The target is a helix-turn-helix type 11 domain-containing protein from Euryarchaeota, or possibly one domain of it: MGWRRQFETREKRINELRVLLKQKLNSGRDYFIQELVNDTDIPRSTVERYLYEYLNEEVEIYYEGPLKKIRYKGHGN

The starting binder is an antibody Fv: VH: QVQLVQSGAEVKKPGASVKVSCKAFGYTFTEAIMHWVRQAPGQGLEWVGWIILDSGRTNYAQKFQGRVTMTRDTSISTAYMELSRLRSDDTAVYYCARRSLYSPKDIIWGQGTMVTVSS VL: DIQMTQSPSSVSASVGDRVTIACRASESIGFLLNWYQQRPGKAPQLLIYAASKLGSGVPSRFSGSGSGTDFTLTINSLQPEDFATYYCQQRNRDPYTFGGGTKLEIK

This is the structural model for those sequences.
């Protein structure tokens, strides 16, 4: 992976996660966090931190057994 | 850089409705979440709900469910909160607070709108 | 709902003092805690997000610490403009509840 400038890289990664979340969660099912990690080039610890810090209003993070999952918060339409 | 300007004070009777507006001045209206928070006179802060400005998705605190509606008009960069079936204990200053989706250290508050509910 | 308990409810201090304000959550909220400052007659303003990170334009004399259920806001070398009410808010899950506030008064 080539070096990225910190501010541009963070905003780009957050937008990538947000776009991916819209695509996946509009199907109505919940997803494991590892599915997001697998679909990006973002390390898992960074994906989790971004979900907690930047996307927490939109996405609920919860446990199903030992595994972390995500779903949309709020009501559409 | 972003400023939020709310509509003026309102005096209402019990049973009425109020609609508070929050107009954003800046470049990125839709890339944010607008929270609404109220503060009764001499009291602390209470979260009412949020609206995601690009999608219109909403989430309300359970105590307001059924009485509050949050909307926005992206063409005029304005968010709205409507509270119906007003009671005297709804008397409060109502704030809009905008959080950028890309910068959680950037939370901008409106100046507040006093809503007084009295018979 | 997650209950947030602030202590003390008020504190008197002098310019130059160090002040510590506590916030306790009724269940773990990880790092998802904000601190706000509200001056009389004004809207709240963000001071600290994610328990310990400074908001935009916030002076370095403010610091936050803690995780889980116990959190602290510290103000080093108090300035005249710091006399205000301080609120914590958990951001872990809705409703995003606030603490009851701590009023910081001039001694």
């Amino acid at each position: 992976m080539g070096w990225r400038r910190q501010f541009e890289t963070r905003e780009k990664r957050i937008n990538e996660l947000r776009v991916l979340l819209k695509q996946k969660l509009n199907s109505g099912r919940d997803y494991f966090i590892q599915e997001l990690v697998n679909d990006t080039d973002i390390p898992r610890s960074t994906v989790e931190r971004y979900l907690y810090e930047y996307l927490n209003e939109e996405v609920e993070i919860y446990y199903e057994g030992p595994l972390k999952k995500i779903r949309y918060k709020g009501h559409g339409n | 850089q972003v400023q939020l300007v709310q509509s003026g004070a309102e005096v209402k009777k019990p049973g009425a409705s109020v609609k508070v507006s929050c107009k954003a001045f800046g470049y990125t209206f839709t890339e944010a979440i607008m929270h609404w928070v109220r503060q009764a006179p001499g009291q602390g802060l209470e979260w009412v709900g949020w609206i995601i400005l690009d999608s219109g998705r909403t989430n309300y605190a359970q105590k307001f469910q059924g009485r509050v509606t949050m909307t926005r008009d992206t063409s005029i960069s304005t968010a709205y909160m409507e509270l119906s079936r007003l009671r005297s204990d709804d008397t409060a200053v109502y704030y809009c607070a905008r959080r950028s989706l890309y910068s959680p250290k950037d939370i901008i508050w409106g100046q507040g709108t006093m809503v007084t509910v009295s018979s | 709902d997650i209950q947030m308990t602030q202590s003390p409810s008020s504190v008197s201090a002098s310019v130059g003092d160090r002040v510590t304000i506590a916030c306790r959550a009724s269940e773990s909220i990880g790092f998802l805690l904000n601190w706000y400052q509200q001056r009389p007659g004004k809207a709240p303003q963000l001071l600290i997000y994610a328990a310990s990170k400074l908001g935009s334009g916030v002076p370095s004399r403010f610091s936050g610490s803690g995780s889980g259920t116990d959190f602290t806001l510290t103000i080093n070398s108090l300035q005249p403009e710091d006399f205000a009410t301080y609120y914590c808010q958990q951001r872990n899950r809705d409703p995003y509840t606030f603490g009851g506030g701590t009023k910081l008064e001039i001694k």

The site spans the target's helical residues Glu11, Ile14, Asn15, Arg18 and Tyr52 to Tyr54, the acidic loop pair Glu57 and Glu58, and the stretch from Tyr72 to Gly76 near its C-terminus. Binder residues are marked HC (heavy chain) or LC (light chain), and unmarked residues belong to the target. Numbering runs sequentially along each chain rather than following an antibody scheme.

All structures and binding effects here are computed, not measured. Each trial mutates the best design so far, called the incumbent, and is judged against it.

## Trial 1

Is HC I33F/D54T predicted to outperform the incumbent at binding?

Result: No, it underperforms. In the starting design, HC Ile33 rests against Glu57 and HC Asp54 forms a salt bridge with Arg18. Phenylalanine may crowd the first contact, and threonine lacks the charge for the second. The variant has no reliable modelled pose, and either mutation could be responsible.

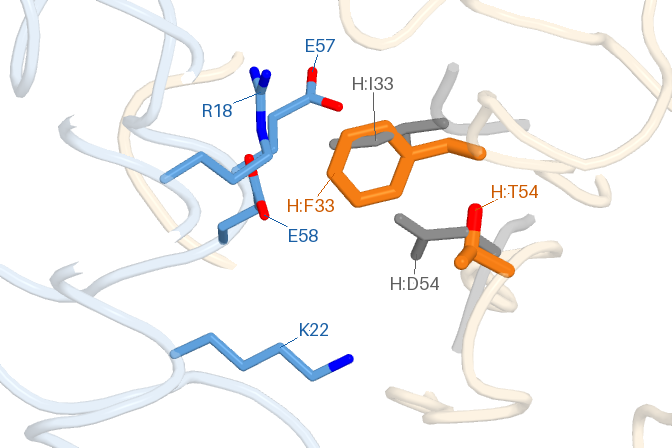
HC I33F/D54T near Arg18, Lys22, Glu57 and Glu58, with old side chains in gray, new ones in orange and target residues in blue. In every panel, a dashed line is a polar contact in that particular model; the discussion ignores those that don't recur across predictions.

## Trial 2

Does HC H35E weaken or strengthen the predicted association with the target?

Result: It weakens it greatly. HC His35 lies against Glu57 and hydrogen bonds to it. A glutamate would put one negative charge beside another, which probably explains why the variant cannot be placed with confidence.

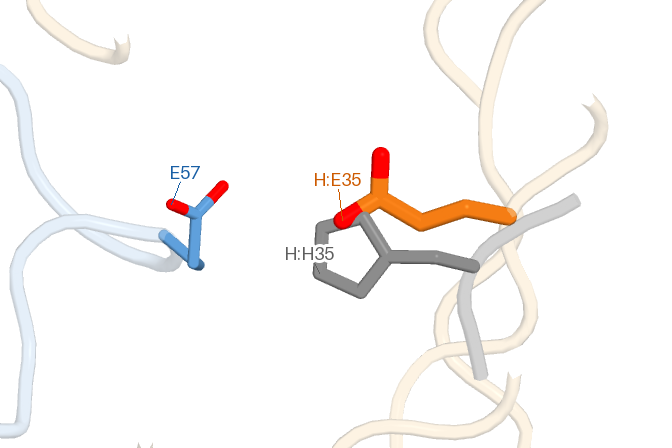
HC H35E beside the target's Glu57.

## Trial 3

Is LC L32V predicted to be an improvement on the incumbent?

Result: No, they are roughly equal, so the incumbent stays. Valine touches Tyr52 as leucine does, suggesting that a smaller aliphatic group suffices. Elsewhere, HC Pro104 meets Glu53, LC Phe31 meets Tyr52 and LC Tyr96 bonds to the Asn56 backbone, while HC Asp54 loses its salt bridge to Arg18.

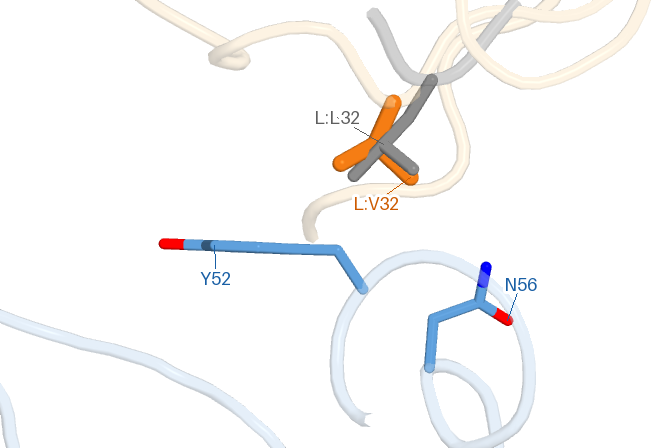
LC L32V with the target's Tyr52 and Asn56.

## Trial 4

Is HC Y102S/LC Y96R expected to bind better than the incumbent?

Result: No, it does far worse. HC Tyr102 lies across Glu11, Ile14 and Asn15 and hydrogen bonds to Asn15, while LC Tyr96 hydrogen bonds to Lys73. Serine would leave much of that helical surface uncovered, and arginine would bring a positive charge toward the lysine. Both are plausible costs, but they cannot be separated, and the variant's pose is uncertain.

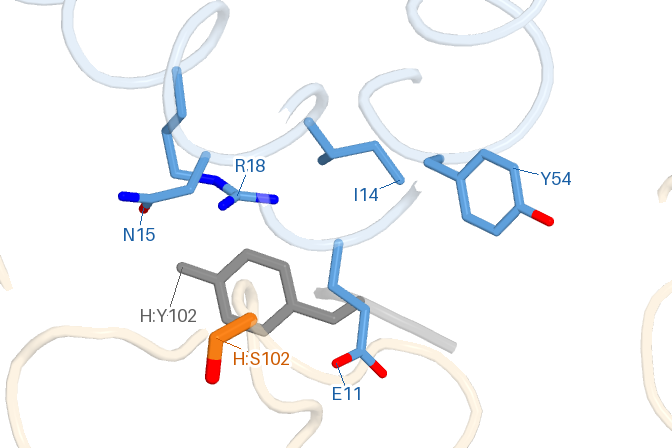
HC Y102S facing Glu11, Ile14 and Asn15 of the target.

## Trial 5

Does LC R93Q loosen or tighten the modelled association?

Result: It does neither, and is not kept. LC Arg93 only grazes Lys73, and glutamine makes no lasting contact, so the position appears peripheral. LC Phe31 gains contact with Tyr52, while HC Ile33 and HC Trp50 lose theirs with Glu57.

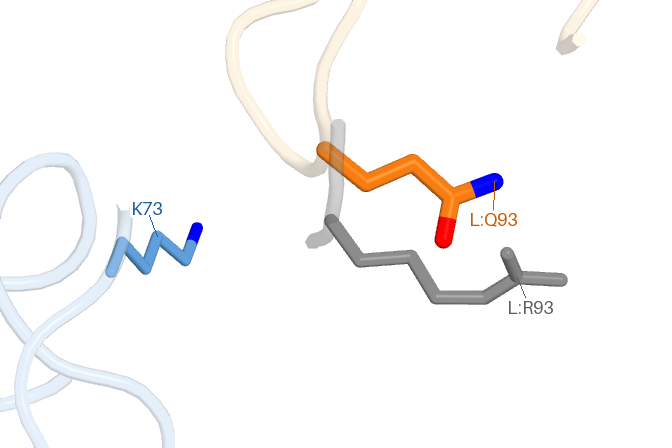
LC R93Q near the target's Lys73.

## Trial 6

Would HC W50N/I52H improve on the incumbent's predicted binding?

Result: No, the two are about level, and the incumbent stands. HC Trp50 presses against Glu57 and Lys73, whereas asparagine holds no steady contact. HC His52 keeps the isoleucine's contact with Glu58 and adds a hydrogen bond to the Glu57 backbone.

Nearby, HC Asn59 trades packing against Gly74 for a bond to its backbone, HC Leu101 reaches Glu58 and LC Phe31 reaches Tyr52, but HC Arg99 loses its salt bridge to Glu57. The gains and losses may cancel.

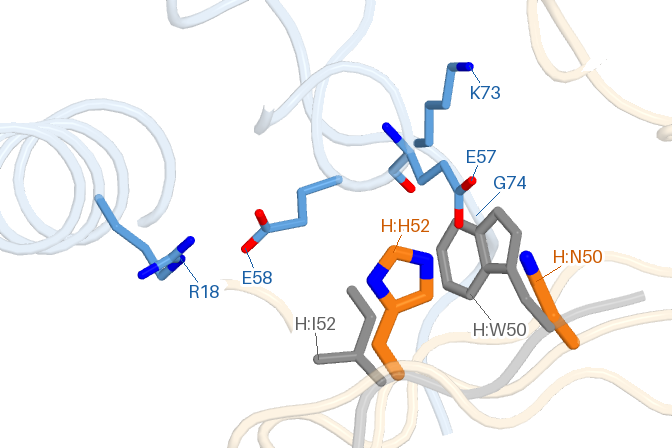
HC W50N/I52H among the target's Glu57, Glu58, Lys73 and Gly74.

## Trial 7

Does HC L101I/LC D94S outperform the incumbent in computed binding?

Result: No, they perform alike, and neither mutation is retained. Isoleucine preserves the contact of HC Leu101 with Arg18, and serine gives up only the fleeting touch of LC Asp94 on Lys73. New hydrogen bonds from LC Arg91 and LC Tyr96 to Asn56 bring no evident net benefit.

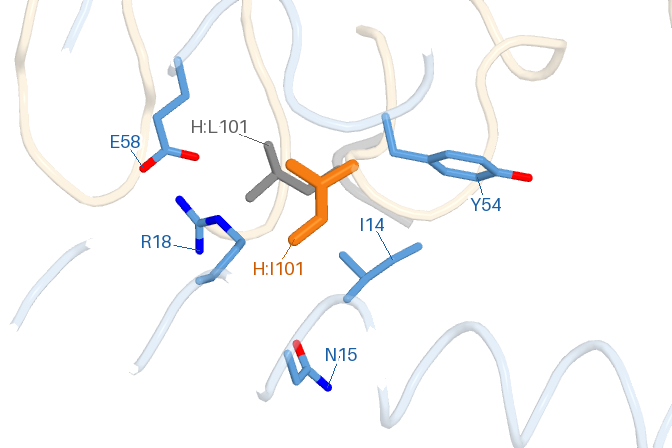
HC L101I with Arg18, Tyr54 and Glu58 of the target.

## Trial 8

Is HC R57S expected to weaken or strengthen the association?

Result: It weakens it severely. HC Arg57 lies along Tyr72, His75 and Gly76 and hydrogen bonds to the backbones of Lys73 and Gly74. Glycine-rich segments expose their backbone, which suits a long side chain with several hydrogen bond donors. Serine is probably too short to do this job, and no dependable pose emerges.

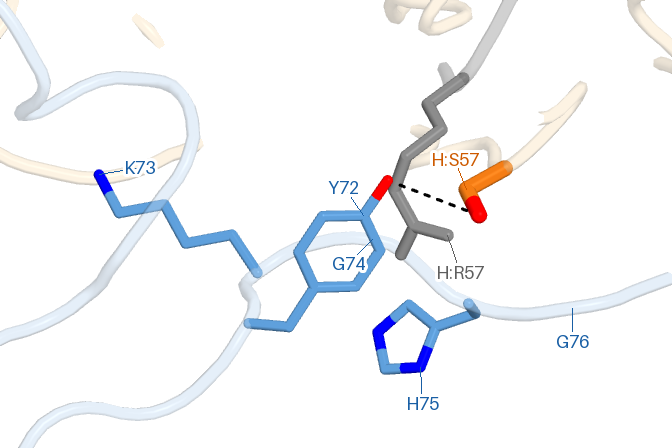
HC R57S alongside the target segment from Tyr72 to Gly76.

## Trial 9

Is LC R91S predicted to be an advance on the incumbent?

Result: No, it is a step backward. LC Arg91 forms a salt bridge with Glu57. The variant's contacts are uncertain, but serine has neither the charge nor the reach of arginine, so it likely leaves that carboxylate less well compensated.

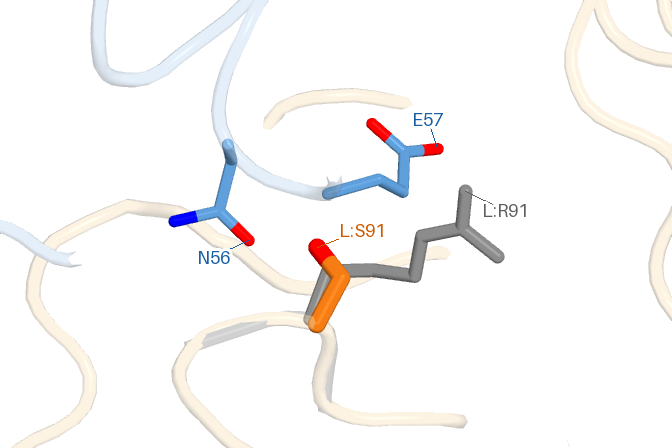
LC R91S overlaid on the incumbent's pose, near Asn56 and Glu57.

## Trial 10

Does HC N59W beat the incumbent at modelled binding?

Result: No, it underperforms. HC Asn59 sits against Gly74, and contact with a glycine means a close approach to the main chain. A bulky indole may not fit there, although no trustworthy pose is available to confirm a clash.

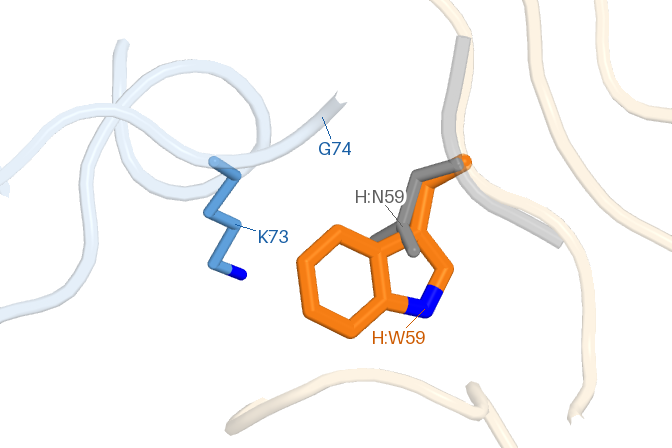
HC N59W next to the target's Lys73 and Gly74.

## Trial 11

Does HC R57L/LC N92I weaken or strengthen predicted binding?

Result: It weakens it greatly, leaving the pose unresolved. Leucine's side chain cannot reproduce the hydrogen bonds from HC Arg57 to the Lys73 and Gly74 backbones. LC Asn92 only brushes Asn56 and Lys73. Given trial 8, losing the arginine is the likelier cause, though the isoleucine may contribute.

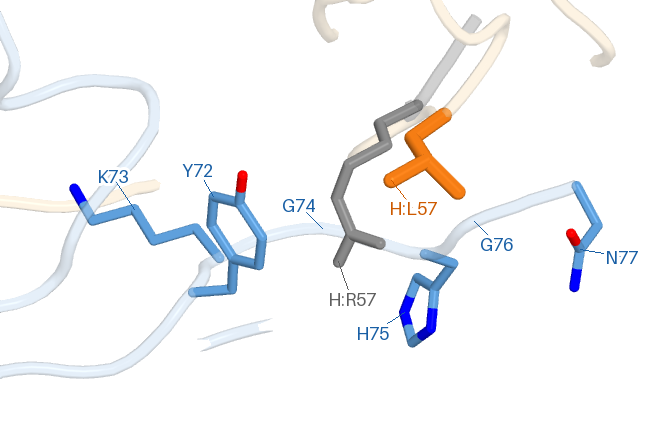
HC R57L superimposed on the incumbent's pose, beside Tyr72 to Asn77.

## Trial 12

Should LC L32W be expected to improve on the incumbent?

Result: No, it is a setback. LC Leu32 leans on Tyr52, and the tryptophan variant finds no convincing placement. Since valine is tolerated here, the space seems to suit a modest aliphatic side chain better than a large ring system.

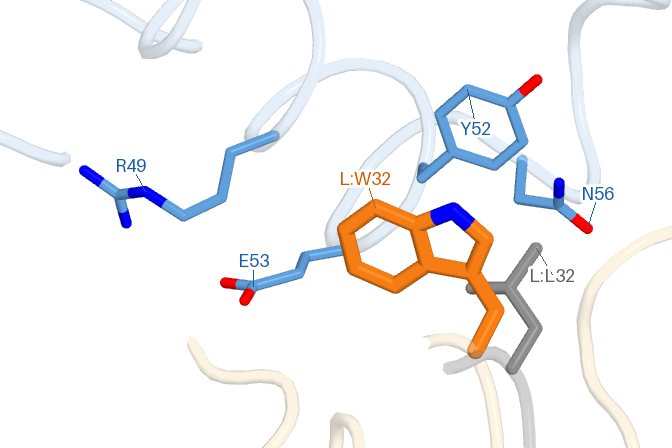
LC L32W amid the target's Arg49, Tyr52, Glu53 and Asn56.

## Trial 13

Is HC R99H predicted to outperform the incumbent?

Result: No, it falls far short. HC Arg99 both pairs with Glu57 and hydrogen bonds to the Tyr54 backbone. Histidine is shorter and mostly neutral, so it probably cannot serve both partners. The variant's binding geometry is left in doubt.

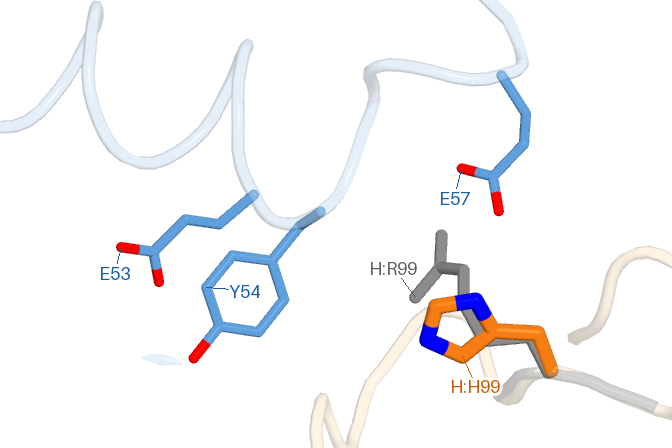
HC R99H laid onto the incumbent's pose, with Glu53, Tyr54 and Glu57.

## Trial 14

Does HC S55T weaken or strengthen the computed association?

Result: It strengthens it, and the variant becomes the incumbent. HC Ser55 has no persistent contact, and threonine only skims Arg18 and Lys22. Elsewhere, LC Asp94 gains a salt bridge with Lys73. The local contacts do not explain the gain, which may reflect a small shift in how the binder sits.

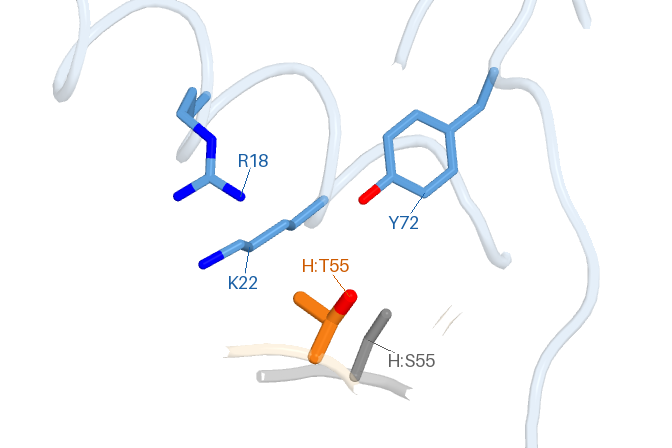
HC S55T near Arg18, Lys22 and Tyr72 of the target.

## Trial 15

Is adding HC W50T predicted to be an improvement on the incumbent?

Result: Yes, it is an improvement, and it is carried forward with HC S55T. Tryptophan contacts Glu57 and Lys73. Threonine keeps only the Glu57 contact, and HC Ile52 now touches that glutamate too. The smaller side chain may let the acidic loop settle more closely. Asparagine holds no such contact in trial 6, so smallness alone may not suffice, though the second mutation there clouds the comparison.

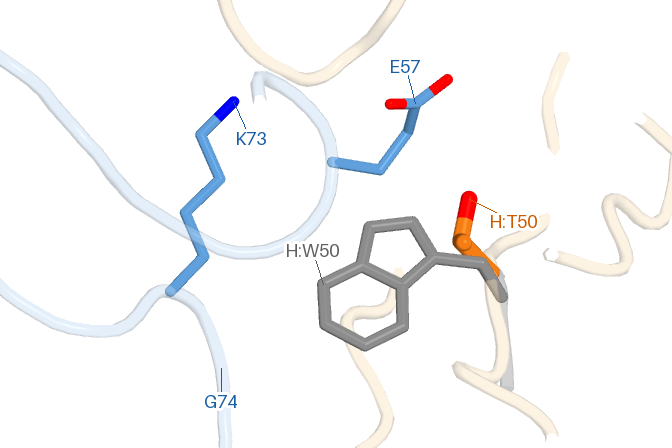
HC W50T with the target's Glu57, Lys73 and Gly74.

## Trial 16

Does HC R99F/P104D surpass the incumbent in predicted binding?

Result: No, it underperforms by a wide margin and yields no credible pose. HC Arg99 and HC Pro104 both rest on Tyr54. Phenylalanine cannot supply the arginine's salt bridge to Glu57 or its bond to the Tyr54 backbone, and aspartate adds negative charge near Glu53. Trial 13 suggests that losing the arginine could be enough, so the aspartate's share is unknown.

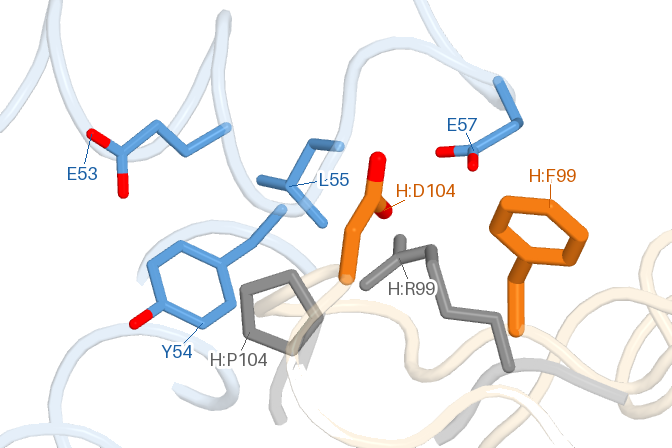
HC R99F/P104D overlaid on the incumbent's pose, near Glu53, Tyr54, Leu55 and Glu57.

## Trial 17

Does HC P104L/LC G30R weaken or strengthen the modelled association?

Result: It strengthens it, and both mutations are kept. HC Leu104 extends the proline's contact with Tyr54 to include Glu53. LC Arg30 lies against Tyr52, where glycine has no stable contact. In addition, LC Leu32 meets Glu53, LC Arg91 bonds to the Glu53 backbone, and the HC Tyr102 backbone bonds to Arg10. Fuller coverage of Tyr52 to Tyr54 plausibly helps, but neither mutation can be credited alone.

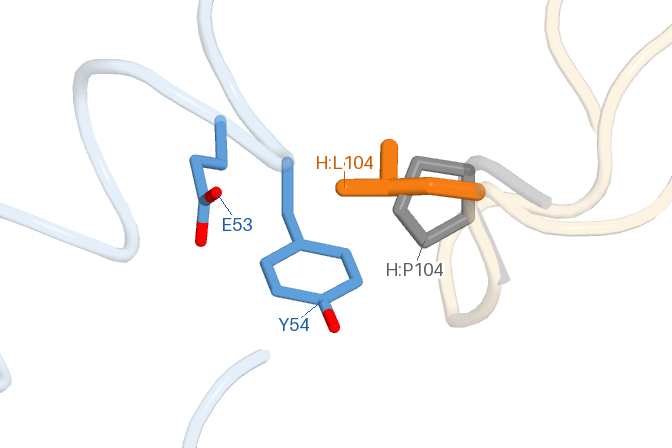
HC P104L beside the target's Glu53 and Tyr54.

## The final design and what the target wants

The best design overall carries HC W50T/S55T/P104L and LC G30R. It is predicted to bind far better than the starting design, and its interface is modelled with confidence.

Final sequence: VH: QVQLVQSGAEVKKPGASVKVSCKAFGYTFTEAIMHWVRQAPGQGLEWVGTIILDTGRTNYAQKFQGRVTMTRDTSISTAYMELSRLRSDDTAVYYCARRSLYSLKDIIWGQGTMVTVSS VL: DIQMTQSPSSVSASVGDRVTIACRASESIRFLLNWYQQRPGKAPQLLIYAASKLGSGVPSRFSGSGSGTDFTLTINSLQPEDFATYYCQQRNRDPYTFGGGTKLEIK

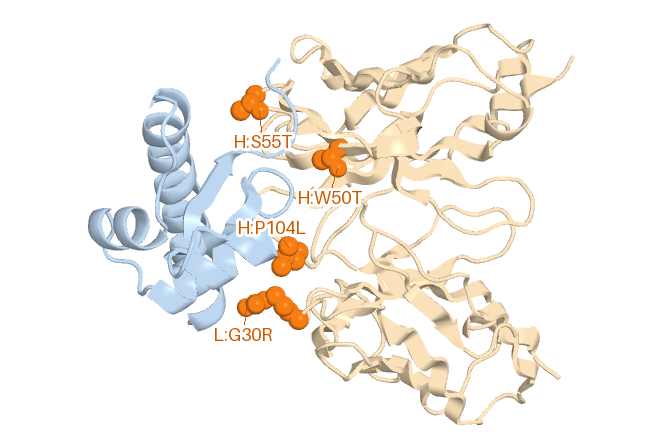
The final complex, with the target in pale blue, the binder in pale orange and side chains that differ from the start as orange spheres.

The predictions favor surrounding Glu57 with positive charges and hydrogen bond donors, here HC Arg99, LC Arg91 and HC His35. They also favor a long donor side chain, HC Arg57, along the exposed backbone of Lys73 and Gly74. The tyrosines HC Tyr102 and LC Tyr96, the aliphatic HC Ile33 and the acidic HC Asp54 opposite Arg18 also look worth keeping, although that evidence comes from paired mutations.

Around this core, the predictions prefer threonine at HC positions 50 and 55, and HC Leu104 together with LC Arg30 against Tyr52 to Tyr54. Similar aliphatic side chains appear interchangeable at LC position 32 and HC position 101.

They disfavor an acid beside Glu57, shorter or neutral replacements for the core arginines, and tryptophan at HC position 59 or LC position 32, where compact side chains already meet the target.